Designing a minibinder against enolase-phosphatase E1

The target is enolase-phosphatase E1, a methionine salvage enzyme, from the yeast Lachancea thermotolerans. The site spans helices and loops, mixing charged side chains and glutamines with a small nonpolar patch.

Target sequence: MAYAAVLLDIEGTVCPISFVKESLFPFFLKQVDTLCSSQDLQVQRLLTQFQVDDVAGHIRSLVARDVKDPILKQLQGLVWENGYKDGQIKAPVYDDAIKFIKNSDVPVYIYSSGSVKAQKLLFQYVESRSNTLDLRPFIKGYFDINTSGVKTQSESYARIANNVGIKPNGVLFISDNPFELDAAKITGMQTMLAVRPGNSEVRDALKYNPVTNFDDL

Starting binder, 91 residues: GFTEEDADEILDLYREYYEANKEELKNLPNTDIFGNFLYYMSDKFSEEASSYLLELYSEVFASGYDLSGASFDEFRAYLKEVLFEIIKRRQ

A model of the two together, with the target as the first chain:
């Protein structure tokens, strides 16, 4: 069946699922001592809000335990934004996904649990050979938990289809997560399972219309 | 500025967040549930509102109140009390 728009997950779909764990978190951890010595007033305010004596140790513990701490999130956002802008972090979007996004005959949208701000930052600083590529001009819109809801609820996908202005059966959703695909399918969206290096094994993957790259989309 | 009415709206969103995600959240301490709410919903709030909410989170975390065995509703009422005090202090 033909589709009139594509909705893309990020991690494990257009970007290696390992990017956060193997690039972003280690980069942040490398910056912790510099961050704790910062004279920036916003950083100082955030650091004092932890209300602990060993702030650097506390931050490292939160990261190691993958704690969803809102103060940590603000600090990580500041560090990662600067890392992208300084060229120290580049988003490893797969070459086939880059080609698809740039050349798509239909609008391309992004749906991620990461914030719209974080999504835009990622797509602004995509790795391309020895430089960066800004894919944002080729992406029509961005959705997150705030705009649309959690990715395992069918209502989220109904909201997205309505916002896009296309009937659900005209939207192709591509994700590495079968629970997300199931939720989208309930609305009538077309679905494909992204199978990328490092992704979790999916039970009965064949029923999810698997693809290993975007060359034939 | 940030008002008690703004605070009530955010605390309504917090309740909605909890109810929508209850199966994933029900085994977490209340402070962690609130931390997750702020973590995932942070871009919805203005910079000023975020400042109040991070102070709230910091104060509640340091208090140890969650160790009292409070229900979600009792904890939410405590969040409201602390947030209203923060609003008063900043005026």
């Amino acid at each position: 069946m033909a589709y009139a728009a594509v909705l893309l997950d990020i991690e494990g779909t257009v970007c290696p699922i390992s990017f956060v764990k193997e690039s972003l978190f280690p980069f942040f951890l490398k910056q912790v001592d510099t961050l704790c010595s910062s004279q920036d007033l916003q950083v100082q305010r955030l650091l004092t809000q932890f209300q602990v004596d060993d702030v650097a140790g506390h931050i490292r513990s939160l990261v190691a335990r993958d704690v969803k701490d809102p103060i940590l999130k603000q600090l990580q956002g500041l560090v990662w934004e600067n890392g992208y802008k300084d060229g120290q972090i580049k988003a490893p979007v797969y070459d086939d996904a880059i080609k698809f996004i740039k050349n798509s005959d239909v609008p391309v949208y992004i749906y991620s649990s990461g914030s719209v701000k974080a999504q835009k930052l990622l797509f602004q600083y995509v790795e391309s050979r020895s430089n960066t590529l800004d894919l944002r001009p080729f992406i029509k819109g961005y959705f997150d938990i705030n705009t649309s809801g959690v990715k395992t609820q069918s209502e989220s996908y109904a909201r997205i289809a309505n916002n896009v202005g296309i009937k659900p059966n005209g939207v192709l959703f591509i994700s590495d997560n079968p629970f997300e695909l199931d939720a989208a399918k309930i609305t009538g969206m077309q679905t494909m399972l992204a199978v990328r290096p490092g992704n979790s094994e999916v039970r009965d993957a064949l029923k999810y219309n698997p693809v290993t790259n975007f060359d034939d989309l | 500025g940030f008002t008690e009415e703004d605070a009530d709206e955010i605390l309504d969103l917090y309740r909605e967040y909890y109810e929508a995600n209850k199966e994933e959240l029900k085994n977490l301490p209340n402070t962690d549930i609130f931390g997750n709410f702020l973590y995932y919903m942070s871009d919805k709030f203005s910079e000023e509102a975020s400042s109040y909410l991070l102070e709230l989170y910091s104060e509640v975390f340091a208090s140890g109140y969650d160790l009292s065995g409070a229900s979600f509703d009792e904890f939410r009422a405590y969040l409201k009390e602390v947030l209203f005090e923060i609003i008063k202090r900043r005026q």

At the start, the binder's second helix lies against target K68, P70 and K73 and reaches S115, I145 and N146. Its third helix meets target Q49, Q51 and the stretch from D69 to I71. All structures and effects on binding described here come from computation, with nothing measured by experiment. Each variant is made from the running best, initially the starting binder, and compared with it.

1. What happens with Y to L at position 39 and S to Y at position 42? The pair is predicted to be harmful. In the second helix, binder Y39 rests against target K68 and K73, while binder S42 hydrogen bonds to K73. The variant cannot be placed reliably on the target, so its contacts are unknown, and the starting binder stays.

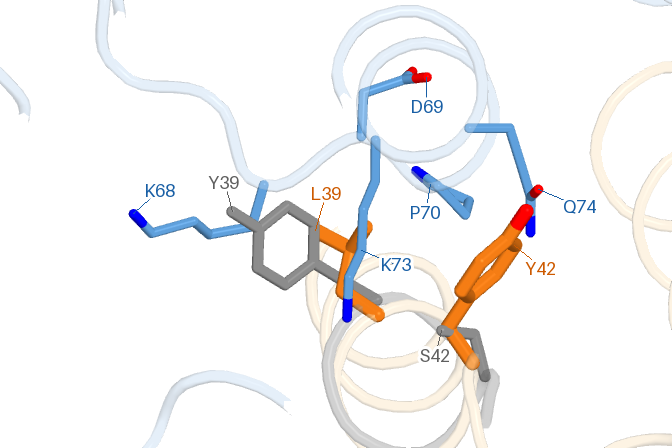
Y to L at position 39 and S to Y at position 42, laid onto the earlier pose, with old side chains gray, new ones orange, and target K68, P70, K73 and Q74 blue. Throughout, dashed lines are the polar contacts of just the one model drawn; a bond that most other predictions lack is treated as absent in the text.

2. How does the binder fare with K to Y at position 44 and F to K at position 61? These replacements are predicted to be helpful, and both carry forward. Binder K44 lay against target N146; tyrosine keeps that contact and adds packing and a hydrogen bond with target D144, using both ring and hydroxyl. In the third helix, F61 had no steady partner, whereas K61 grazes the oppositely charged target D69. Binder D43 also loses a potentially repulsive approach to target D144, though binder N36 and Y57 give up contacts. Either replacement could supply the gain.

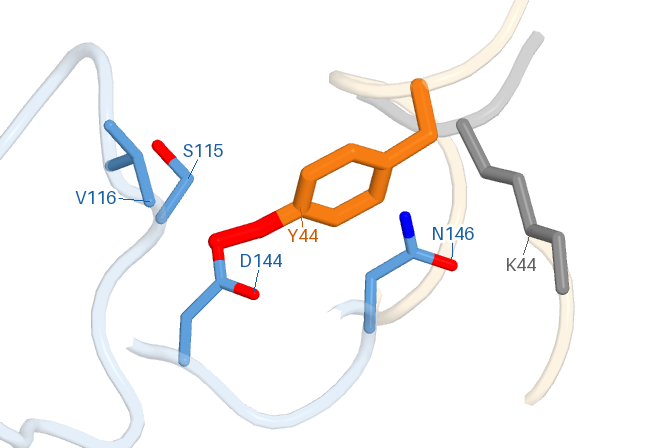
K to Y at position 44, with target S115, V116, D144 and N146.

3. What about Y to D at position 40? It is predicted to be helpful and joins the running best. The tyrosine, in the second helix, by now only brushes target K68 and K73. Aspartate forms a salt bridge with K68, suggesting that a matching charge is worth more here than a loosely placed ring. Binder N36 also regains its packing against target K68, and binder Y57 its hydrogen bond to target D69.

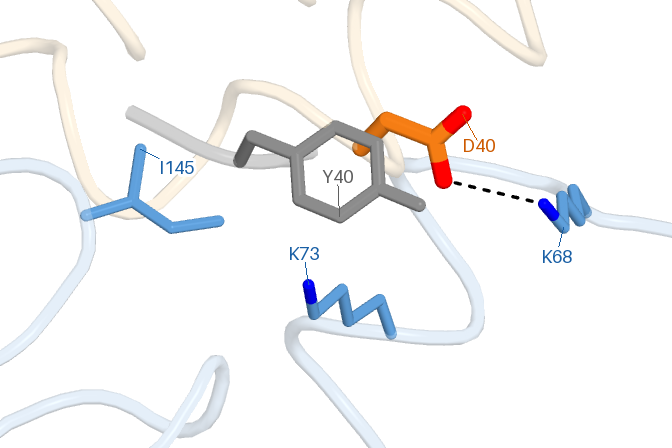
Y to D at position 40, with target K68, K73 and I145.

4. What follows from S to L at position 50 and E to D at position 59? Together they are predicted to be very helpful, and both are kept. In the third helix, S50 hardly reached target Q74, whereas the larger leucine packs against it. Position 59 only skims target Q51 with either acid. The second helix gains too: binder Y39 meets target P70, binder S42 hydrogen bonds to target Q74, and binder D43 forms a salt bridge with target K73. Leucine may help seat both helices, although this variant cannot separate the two replacements.

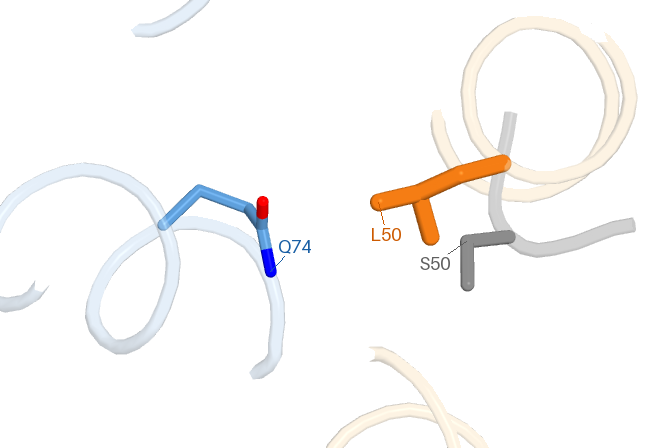
S to L at position 50, beside target Q74.

5. How do Y to T at position 39 and A to V at position 62 compare? This combination is predicted to be very harmful. Threonine retains packing with target K68 and K73 and the backbone hydrogen bond to K73, but loses target D69 and P70, probably because it lacks the ring's reach. Binder S42 also loses its bond to target K73. Position 62 stays at the fringe of target Q51, though valine may share the blame.

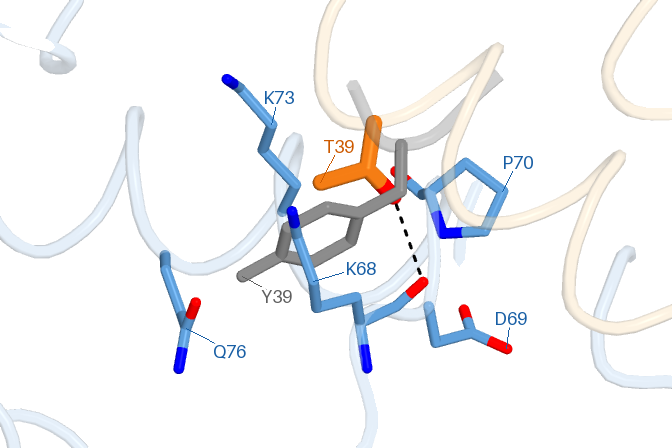
Y to T at position 39, with target K68, D69, P70 and K73.

6. Suppose the replacements are D to E at position 59 and Y to F at position 65? They are predicted to be harmless but bring no gain, so the running best stands. Either acid at 59 just grazes target Q51, and neither ring at 65, in a binder loop, has a steady target contact. This points to L50 as the likely source of the gain in variant 4.

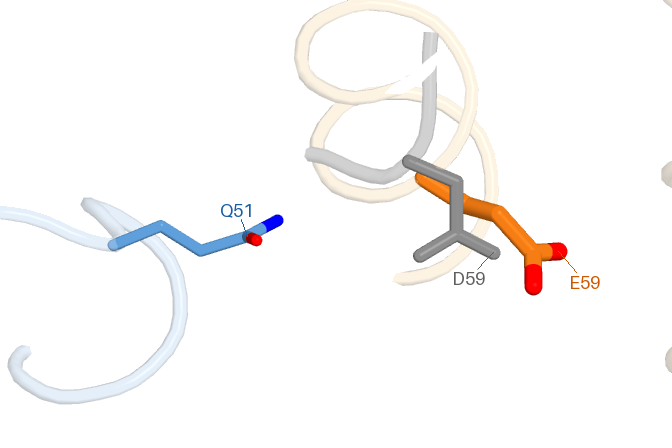
D to E at position 59, beside target Q51.

7. What does D to L at position 43 do? Leucine here is predicted to be harmful. It still packs against target S115, but cannot make aspartate's hydrogen bond to that serine or its salt bridge with target K73. Binder S42 and Y44 lose hydrogen bonds as well, to target Q74 and D144 respectively. This polar spot apparently needs more than a side chain of similar shape.

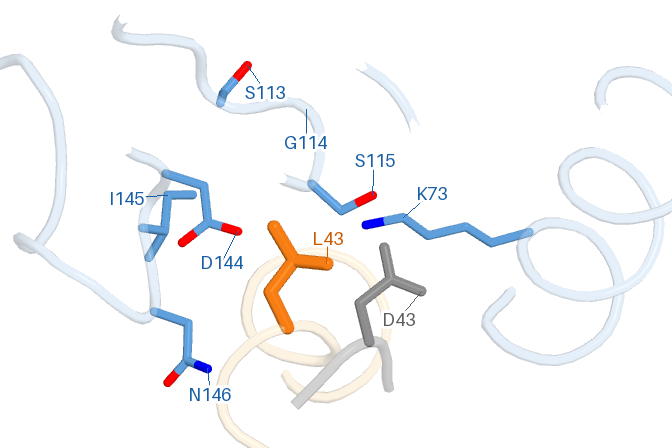
D to L at position 43, with target K73, S115, D144 and N146.

8. And Y to F at position 65 by itself? The replacement is predicted to be harmless, with no advantage, and is not kept. This loop residue makes no lasting target contact with or without its hydroxyl, consistent with variant 6.

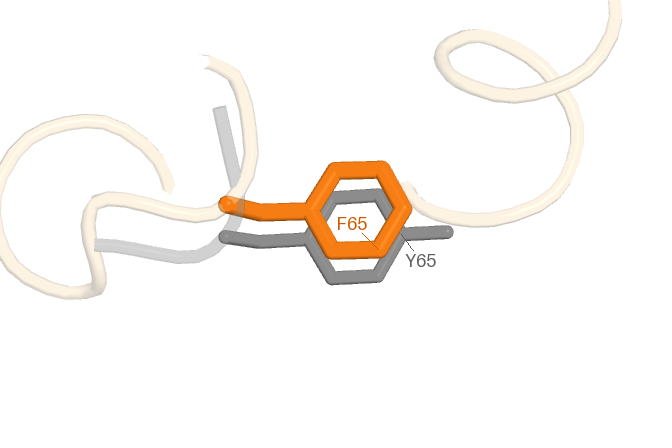
Y to F at position 65, with no target residue near enough to draw.

9. What comes of L to F at position 38 and K to H at position 61? The variant is predicted to be harmful. Phenylalanine rests on target P70 as leucine did, but binder Y39 and L54 lose that proline, with L54 meeting target L46 and I71 instead. In the running best, binder K61 now forms a salt bridge with target D69; histidine, shorter and mostly uncharged, makes no steady contact. Disturbed packing and the lost charge pair are both plausible causes.

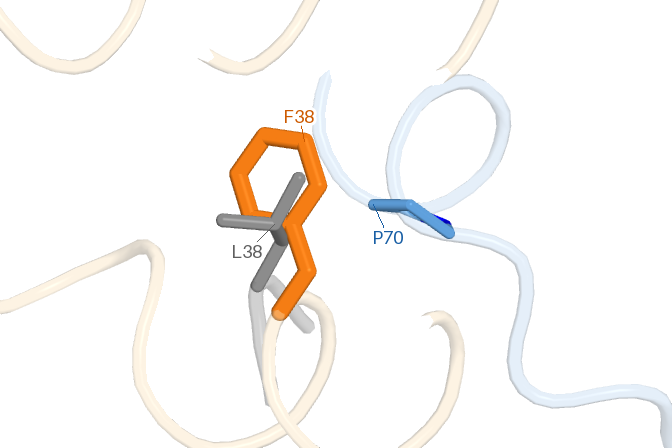
L to F at position 38, beside target P70.

10. Where do Y to W at position 39 and D to P at position 40 lead? They are predicted to be very harmful. Tryptophan keeps most of tyrosine's contacts but misses target P70. Proline gives up the salt bridge with target K68 and only brushes K73; lacking a backbone amide hydrogen, it may also distort the second helix. Binder S42 loses its bond to target K73, and the damage cannot be assigned to one replacement.

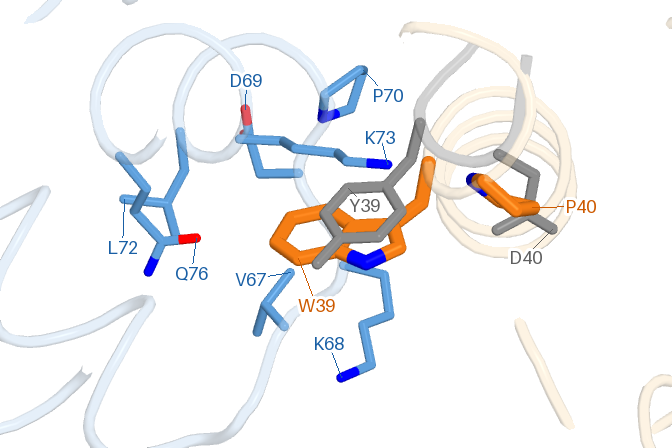
Y to W at position 39 and D to P at position 40, with target K68, D69, P70 and K73.

11. What is the effect of S to Q at position 42? It is predicted to be harmful. Serine hydrogen bonds to target K73 and Q74. Glutamine bonds to Q74 and the backbone of target P70, and packs against all three. However, binder D43 loses its salt bridge with target K73, and binder Y44 loses its hold on target D144. The longer side chain seems to make its own contacts at its neighbors' expense.

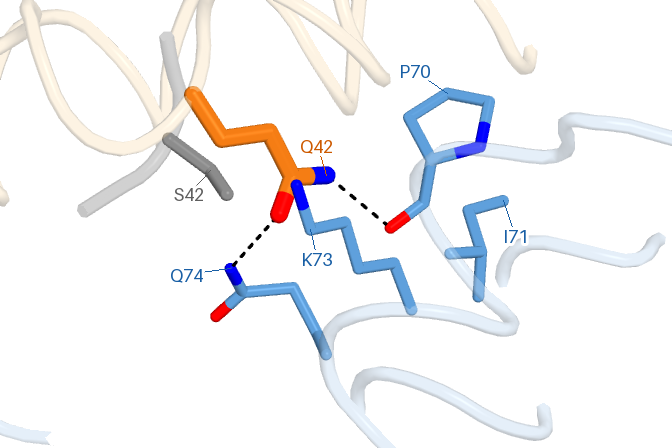
S to Q at position 42, with target P70, I71, K73 and Q74.

12. How about D to R at position 40 with S to T at position 58? This pair is predicted to be very harmful. Arginine removes the salt bridge with target K68 and only skims K73, placing a positive charge near lysines that probably repel it. In the third helix, threonine lies against target Q49 and Q51 but loses serine's hydrogen bonds to the Q49 backbone and to Q51. Both losses could matter.

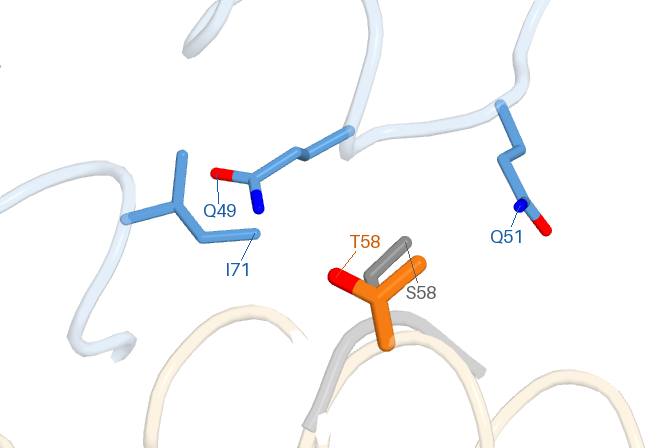
S to T at position 58, with target Q49, Q51 and I71.

13. What if L to Y at position 38 accompanies Y to K at position 44? The result is predicted to be very harmful. In the running best, binder L38 sits on target P70 and binder Y44 engages target D144 and N146. No trustworthy placement emerges for the variant, so there are no new contacts to explain the drop.

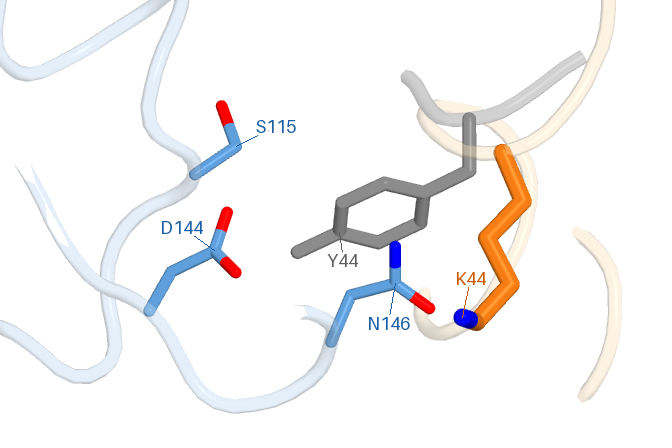
Y to K at position 44, laid onto the earlier pose, with target S115, D144 and N146.

14. How do Y to N at position 44 and L to N at position 54 turn out? The two asparagines are predicted to be very harmful. Binder N44 loses target D144 and scarcely reaches N146. Binder N54 leaves target P70 for Q49 and I71 and hydrogen bonds to Q74, while binder S42 loses its bonds to target K73 and Q74. The new contacts apparently cannot make up for the lost ring, nonpolar packing and serine bonds.

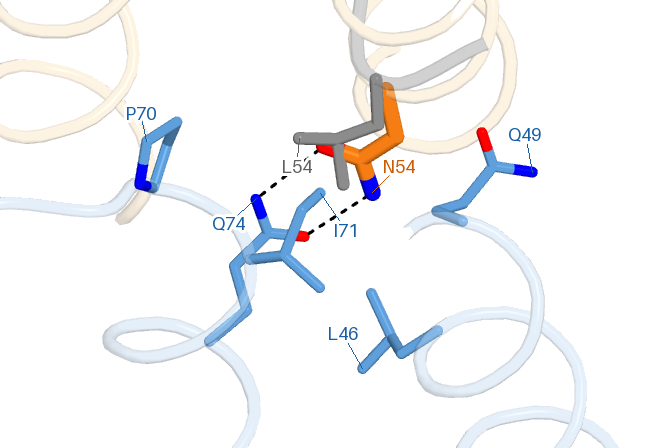
L to N at position 54, with target Q49, P70, I71 and Q74.

15. What happens with E to K at position 4? This charge reversal is predicted to be harmless, without benefit, and the running best stays. The position lies in the first helix, where neither side chain has a steady contact with the target.

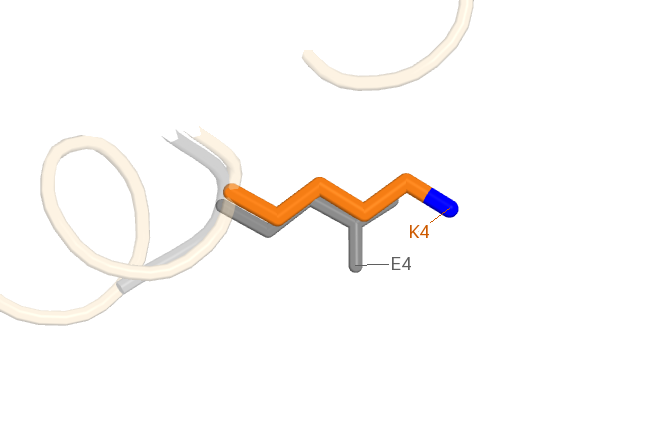
E to K at position 4, with no target residue near enough to draw.

16. How does G to R at position 35 fare? Arginine is predicted to be very harmful. The glycine, in the second helix, lightly touches target K68 and P70, and the variant has no reliable modelled position on the target. A long, positive side chain may crowd this spot or repel K68, but there are no new contacts to confirm either idea.

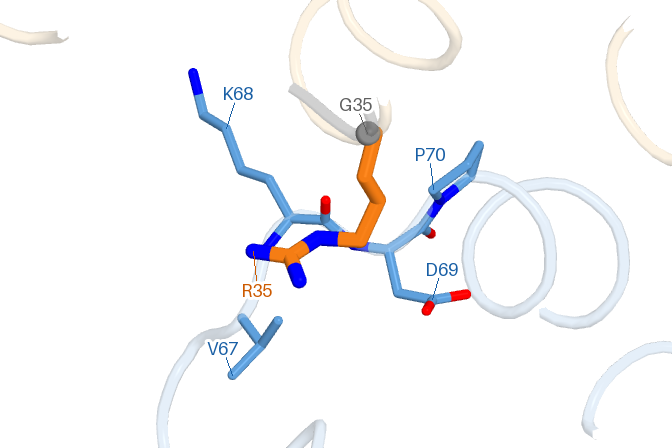
G to R at position 35, laid onto the earlier pose, with target V67, K68, D69 and P70.

17. What results from S to Y at position 42 and L to N at position 50? These replacements are predicted to be very harmful. Tyrosine trades serine's hydrogen bonds for packing against target K73, and asparagine loses leucine's contact with target Q74. As with glutamine at 42, binder D43 loses its salt bridge and binder Y44 its hydrogen bond. That repetition suggests bulk at 42 unsettles the helix's fit, though position 50 may contribute too.

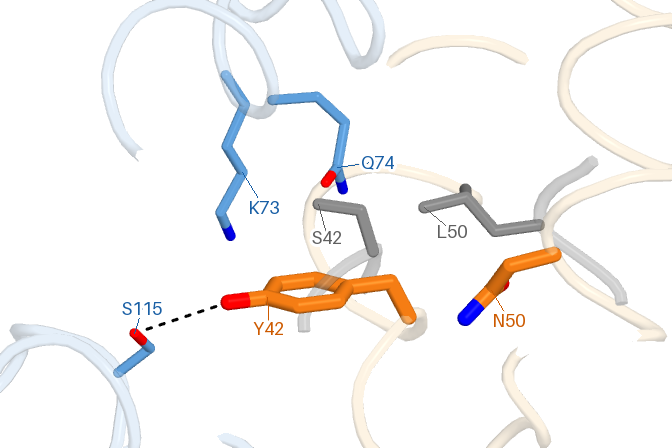
S to Y at position 42 and L to N at position 50, with target K73, Q74 and S115.

18. What do L to G at position 54 and D to A at position 59 bring? They are predicted to be very harmful. Binder L54 packed against target P70, while binder D59 only grazed target Q51. The variant's placement is too uncertain to give contacts. Glycine removes a nonpolar side chain and tends to destabilize helices, making it the likelier cause, though it is not tested alone.

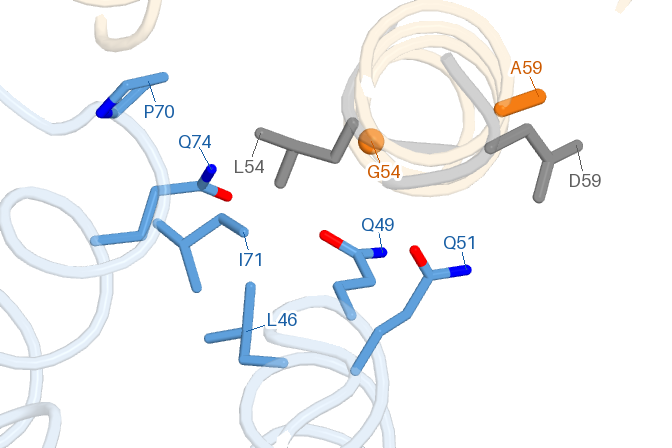
L to G at position 54 and D to A at position 59, laid onto the earlier pose, with target Q49, Q51, P70 and I71.

The overall best is variant 4, which has a confidently modelled interface and is predicted to bind far better than the start. It carries Y to D at position 40, K to Y at position 44, S to L at position 50, E to D at position 59 and F to K at position 61.

Final sequence: GFTEEDADEILDLYREYYEANKEELKNLPNTDIFGNFLYDMSDYFSEEALSYLLELYSDVKASGYDLSGASFDEFRAYLKEVLFEIIKRRQ

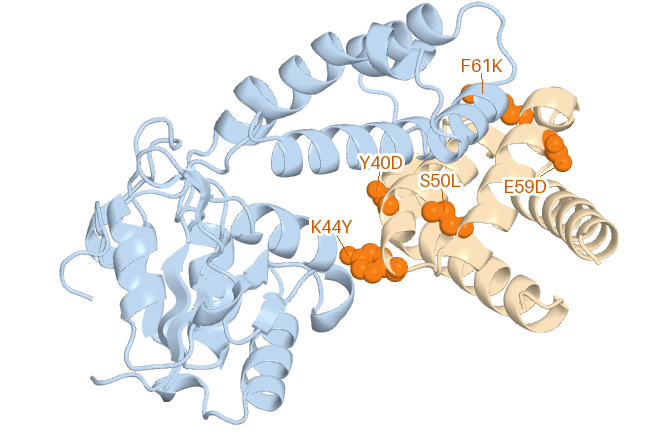
The whole final complex, with the target pale blue, the binder pale orange and side chains that differ from the start as orange spheres.

The predictions favor a binder whose second and third helices surround target P70 with nonpolar surface: leucines at 38 and 54, and tyrosines at 39 and 57. Nearby, they favor leucine at 50 against target Q74 and tyrosine at 44 against target D144 and N146. Complementary charges flank this packing, with aspartates at 40 and 43 facing target K68 and K73, and lysine at 61 facing target D69. Small side chains complete the fit: glycine at 35, serine at 42 bonding to target K73 and Q74, and serine at 58 bonding to target Q49 and Q51. The preferences at 35, 40, 42 and 43 are supported by single replacements; the rest are inferred from pairs or contacts.

The predictions disfavor bulk at binder position 42, arginine at 35, loss of the charge pairs, and changes that pull 39 or 54 away from target P70. Binder positions 4, 59 and 65 appear to leave some freedom.